Nanobody substitutions against an SRPBCC family protein

The target is an SRPBCC family protein from Planctomycetota, or possibly one domain of it. Its sequence is: MKFVSGNIEVYRDMHVSCETVWNVITDTKRWIEWGPSIIAVDCKDRYIRKGVRGRVQTALGLWVHYEITGFDEGRYWSWRIFGIHATGHRIEQQEGDKCRLIFEMPLFAAPYAVVCKTALKRIAQIVEKRDIL

The starting binder is a nanobody (VHH) of 117 residues: DVQLVESGGGVVQPGGSLRLSCVASGYSVSLLLMGWYRQAPGKEREKVAHITFFGITVYADSAKGRFTISRDESKNTVYLQMNSLRPEDTAAYYCRAYSPEYSKSYWGQGTLVTVSS

Predicted structure:
């Protein structure tokens, strides 16, 4: 965990292309696989882009509305949930054919870093996982 | 291991108010998704309200405008302020916590709210 200009950042390096990571994190059908607090997604657009709106169902069974507020294709996206700035998600190419996925959050939400680390671990399992026969 | 203890239930006249408390131990409320449920006799348990890590509050339609969920991290406690109470609000009220880290829910024992006309 580190502070970067008023934000908390957590990251994980993944032994896959950044394109692979990007395709997983922008695919709303995949969010329930890696979002620890999400059990369902209601969104007309499968893949996010700036201004996409939808709802996520929390693990407690109630729906919250979101909007994608930042979106830089192949590099970064962020969202608001009920108008509150939530997480940002950035990818950075690393040496050795690795992709660094960075989650950033506001300082007031620093305890949420634990949840973000869990999400990063799950995303790594998805993108590095081979089919099990 | 997370333990939840509710308090603040009681008997109140219609139009009255009550504040329920849910004290958590064994884990920080800042790391939990916290909410309130209720169950009236002979009915299914229903969602009332929850509060997320970012402080976003979400309410069932039956609670909107009358109930407020809040969190006090210094006391490791979540509250449900219930105003304009009606006889149909009579129920056992349960605190629930969900830990994304362990993918596990925890329930309190409940506190009884009776709104008598």

The site is largely nonpolar. It spans the target's Thr58 to Leu62 segment, loops bearing Pro36 and Phe82, and a helix that includes Pro111, Tyr112, Val115 and Arg122. Numbering is sequential along each chain and follows no antibody scheme. All structures and binding outcomes here are computer predictions, and none has been measured. Each round alters the current lead, initially the starting binder, and is compared with it.

Round 1 combines R96L and Y98M in CDR3, where Arg96 rests against the target's Leu60 and Tyr98 against its Ala59. The predicted strength of binding shrinks, and the variant has no reliable placement. Losing the arginine's reach or the tyrosine's flat ring could be responsible.

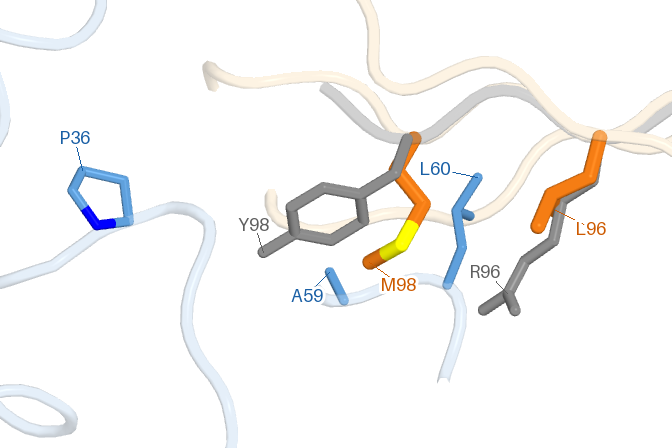
R96L and Y98M on the lead's pose near target Pro36, Ala59 and Leu60, with old side chains gray, new ones orange and target residues blue. Here and below, any dashes link polar atoms that lie close in one sampled model; the text follows the consensus of the predictions, so the two can differ.

Round 2 pairs L33Q in CDR1 with S103D in CDR3. Leu33 touches the target's Ala59 and Leu60, while Ser103 hydrogen-bonds to its Arg122. The pair is predicted to weaken binding, and the pose becomes uncertain. Aspartate could in principle pair with arginine, whereas glutamine brings a polar amide to a greasy patch, but their effects cannot be separated.

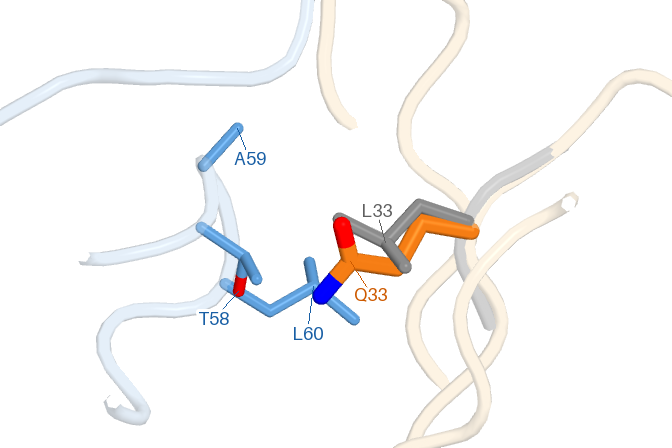
L33Q on the lead's pose, beside target Thr58, Ala59 and Leu60.

Round 3 makes R96V, shortening a side chain that lies on the target's Leu60. In the model, this variant binds more tightly and becomes the current lead. Val96 keeps the Leu60 contact, and the binder's Tyr98 now reaches Leu60 too. In this setting, a compact nonpolar residue may help the neighboring ring settle.

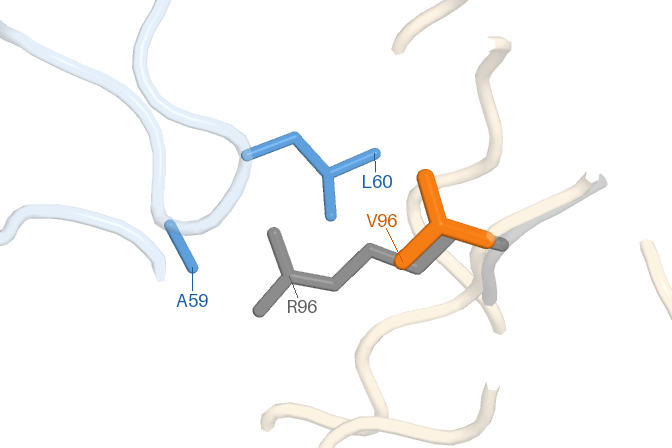
R96V with target Ala59 and Leu60.

Round 4 introduces F54E in CDR2 and V96F. Phe54 sits among the target's Ala86, Phe108, Ala109 and Tyr112, and Val96 meets its Leu60. Together they are expected to impair binding severely, and no dependable pose emerges. A charge in the nonpolar pocket and crowding at position 96 are both plausible causes.

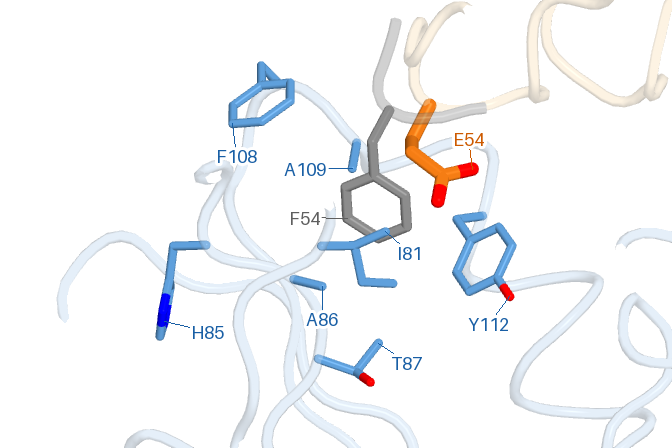
F54E on the lead's pose, among target Ala86, Phe108, Ala109 and Tyr112.

Round 5 joins V58L in CDR2 with V96R. Val58 contacts the target's Leu62 and Val64, and Val96 its Leu60. The predicted effect on affinity is strongly detrimental, with no trustworthy placement. Restoring arginine undoes the earlier gain, and the longer leucine may also fit poorly against the target strand.

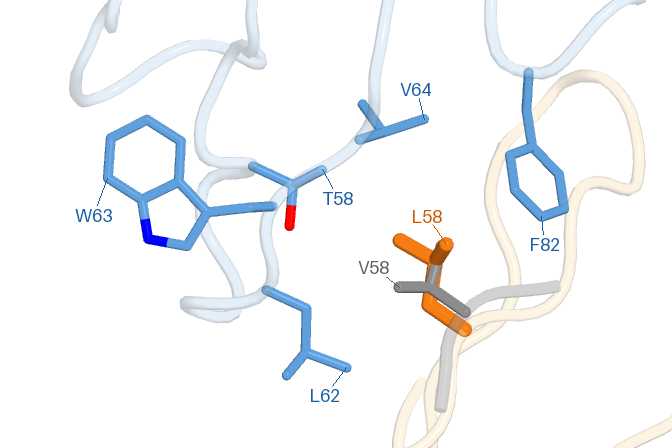
V58L with target Thr58, Leu62, Val64 and Phe82.

Round 6 tries L33F, replacing the leucine against the target's Ala59 and Leu60. The change seems to hurt modelled binding. Phe33 spreads over target Ser37, Thr58, Leu60 and Tyr112, while the binder's Phe53 trades target Val115 for Ala109. The ring touches more surface, but its bulk probably disturbs the surrounding fit.

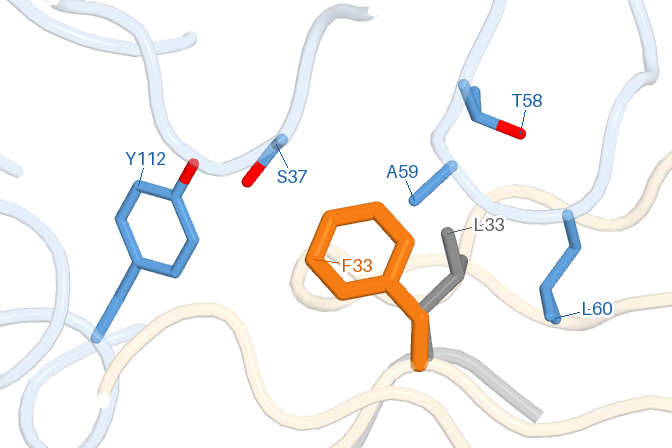
L33F among target Ser37, Thr58, Ala59, Leu60 and Tyr112.

Round 7 makes L33W and M34F in CDR1. Leu33 lies on the target's Ala59 and Leu60, and Met34 only grazes Leu60. Computed binding strength falls sharply, and the binder's position is unresolved. Tryptophan may overfill the space, while phenylalanine could disturb the nanobody's core, where residue 34 usually points.

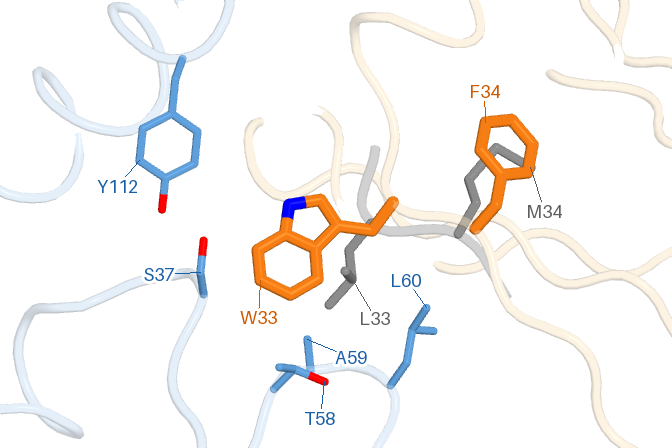
L33W and M34F near target Ser37, Ala59, Leu60 and Tyr112.

Round 8 combines A97G and P100I in CDR3. Ala97 has no lasting contact with the target, and Pro100 touches its Pro36 and Val115. The pair is predicted to weaken binding. Gly97 stays out of contact, and Ile100 keeps the proline's partners and adds target Ser37, but the binder's Tyr98 loses a hydrogen bond to the Pro36 backbone. Adding glycine and removing proline could each loosen the loop.

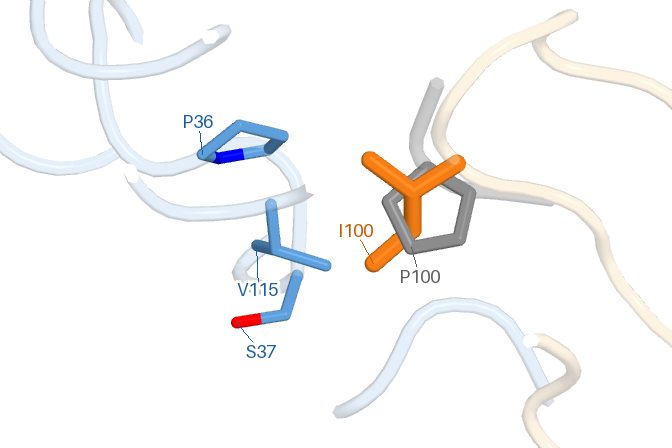
P100I with target Pro36, Ser37 and Val115.

Round 9 places S30D in CDR1, where serine touches the target's Pro111. The variant is expected to bind less tightly than the current lead. Asp30 meets the same proline, so the contacts offer no explanation, though a carboxylate may pay to shed water beside a nonpolar ring.

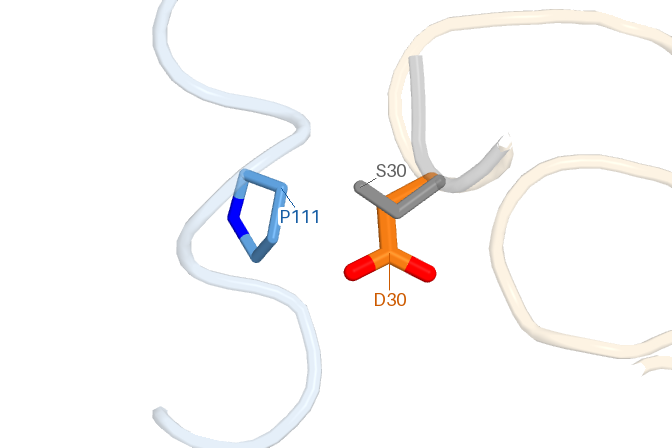
S30D beside target Pro111.

Round 10 tries L33Y at the leucine touching the target's Ala59 and Leu60. In the calculation it greatly impairs binding, leaving no convincing pose. Tyrosine fares worse than phenylalanine did, perhaps because its hydroxyl adds length and needs a polar partner in an already tight space.

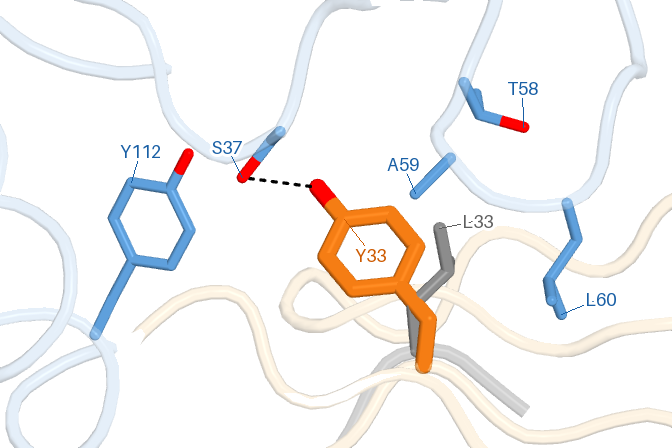
L33Y near target Ser37, Thr58, Ala59, Leu60 and Tyr112.

Round 11 makes F54S, removing the ring that nestles against the target's Ala86, Phe108, Ala109 and Tyr112. The expected effect on affinity is highly detrimental, and the model cannot place the binder with confidence. This single substitution suggests that the pocket needs a large nonpolar occupant, which also fits the earlier glutamate variant.

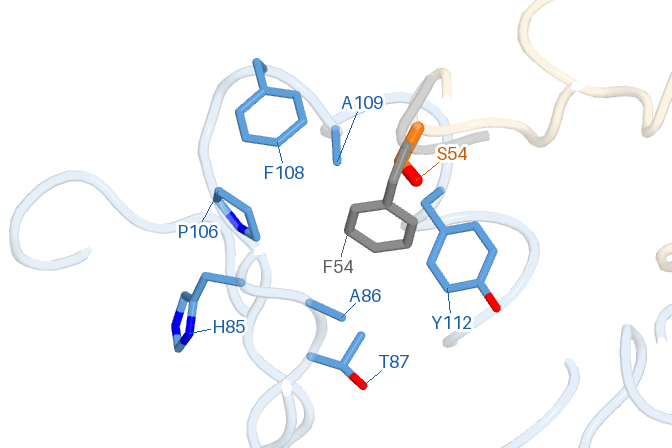
F54S on the lead's pose, among target Ala86, Phe108, Ala109 and Tyr112.

Round 12 introduces V96L, lengthening the valine on the target's Leu60. The change appears to hurt predicted binding. Leu96 still touches Leu60, but the binder's Tyr98 no longer does, so leucine's branched tip may get in the ring's way.

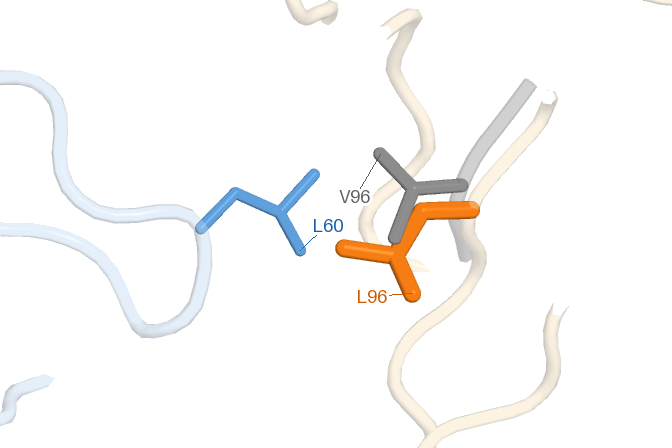
V96L with target Leu60.

Round 13 pairs T57M in CDR2 with V96L. Thr57 only brushes the target's Phe82, and Val96 contacts its Leu60. Modelled binding strength drops, and the pose is uncertain. V96L is already unfavorable alone, and methionine evidently does not rescue it.

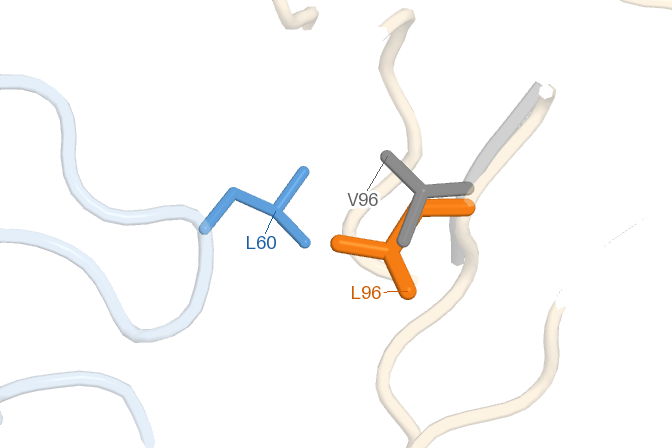
V96L beside target Leu60.

Round 14 combines A97G and P100D. Ala97 makes no consistent target contact, while Pro100 lies against the target's Pro36 and Val115. The pair is predicted to weaken binding greatly, and no stable placement is found. Since the glycine is shared with round 8, the steeper loss suggests that aspartate suits this nonpolar patch less well than isoleucine.

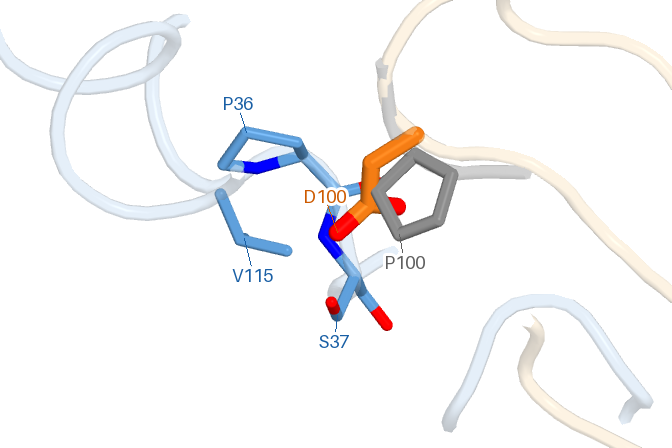
P100D on the lead's pose, near target Pro36, Ser37 and Val115.

Round 15 makes T52E in CDR2, where threonine has no persistent contact with the target. This variant is expected to bind more tightly and becomes the current lead, carrying Val96 with it. Glu52 hydrogen-bonds to the target's Thr58 and lies against Thr58, Leu62 and Phe82. In the binder's framework, Lys47 leaves target Gly61 and Leu62 and takes over from Tyr37 in hydrogen-bonding to the Leu60 backbone. Glutamate's length probably lets it reach a polar partner that threonine misses.

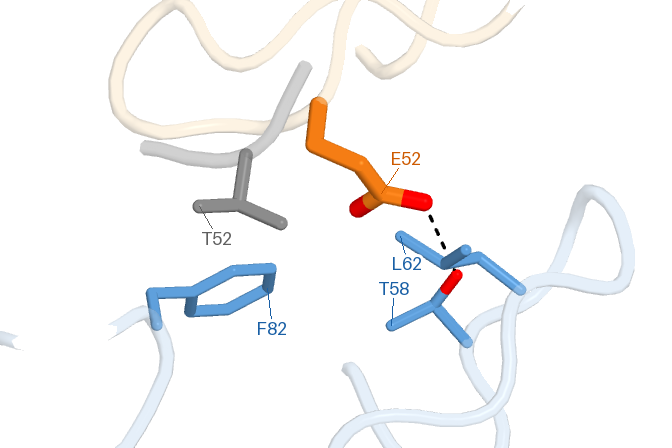
T52E with target Thr58, Leu62 and Phe82.

Round 16 joins V96R with P100L. In the current lead, Val96 no longer touches the target steadily, and Pro100 contacts target Pro36 and Val115 while its backbone hydrogen-bonds to Arg122. The pair greatly improves predicted binding, and both substitutions are carried forward. Arg96 reaches target Leu60, and Leu100 covers Pro36, Ser37 and Val115 without the Arg122 bond. The binder's Tyr98 regains Leu60, Phe53 gains target Pro111, and Phe54 loses target Ile84. Leucine may fill the nonpolar patch better while arginine spans a gap, but neither can be credited alone.

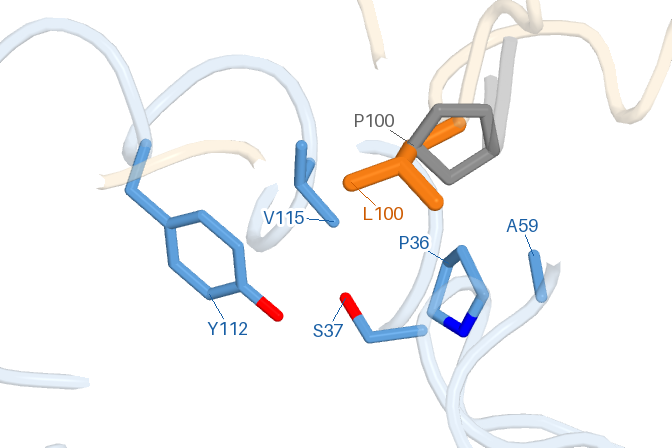
P100L among target Pro36, Ser37, Ala59, Tyr112 and Val115.

Round 17 applies L33F to this lead, in which Leu33 touches only the target's Leu60. The computed effect on affinity is strongly detrimental. Phe33 keeps Leu60 and adds target Ala59, so the contacts do not explain the loss, although crowding would fit the other aromatic variants here.

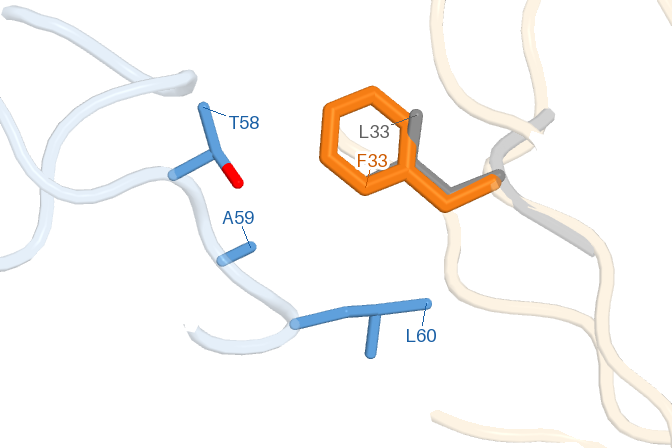
L33F with target Thr58, Ala59 and Leu60.

Round 18 makes E52G, removing a side chain that hydrogen-bonds to the target's Thr58 and lies against Thr58 and Leu62. The change seems to hurt predicted binding badly, and the pose loses its definition. Glycine cannot supply those contacts and may also make CDR2 too flexible.

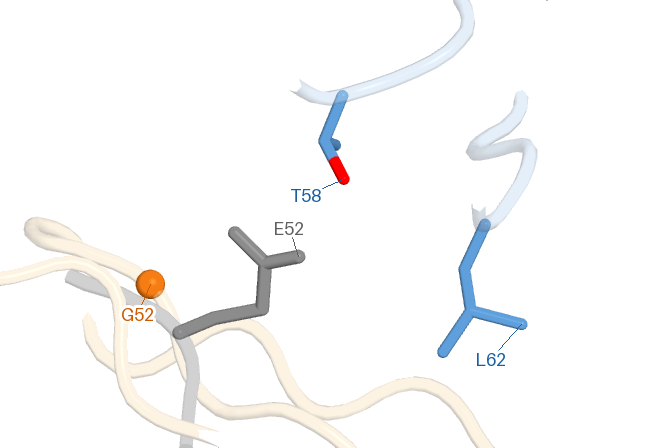
E52G beside target Thr58 and Leu62.

The best design overall comes from round 16. It differs from the start by T52E and P100L, with position 96 back to arginine. It has a confidently modelled interface and is predicted to bind far better than the starting nanobody. Its sequence is: DVQLVESGGGVVQPGGSLRLSCVASGYSVSLLLMGWYRQAPGKEREKVAHIEFFGITVYADSAKGRFTISRDESKNTVYLQMNSLRPEDTAAYYCRAYSLEYSKSYWGQGTLVTVSS

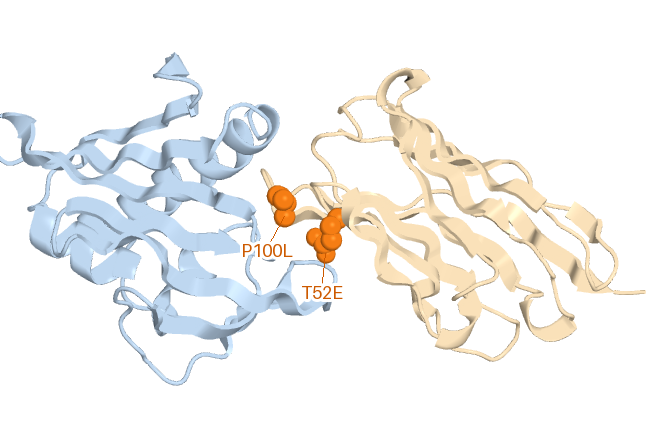
The final complex, with the target pale blue, the binder pale orange and side chains that differ from the start as orange spheres.

Against this target, the predictions favor a close, mostly nonpolar fit with a few well-placed hydrogen bonds. The target's Leu60 is central, surrounded by the binder's Leu33, His50, Arg96 and Tyr98, with Lys47 bonding to its backbone. Binder position 33 does best as leucine, and position 96 depends on context: valine is preferred early on, but arginine appears alongside Glu52 and Leu100. The predictions also favor glutamate at 52 to reach target Thr58, a large nonpolar ring at 54 against Ala109 and Tyr112, and, together with Arg96, leucine at 100 over Pro36 and Val115. The binder's Ser103 retains its bond to target Arg122, though it is never varied alone. The choices to avoid, on these predictions, are aromatic residues at 33, glycine at 52, small or charged polar residues at 54, leucine at 96, and aspartate at 30 or, probably, 100.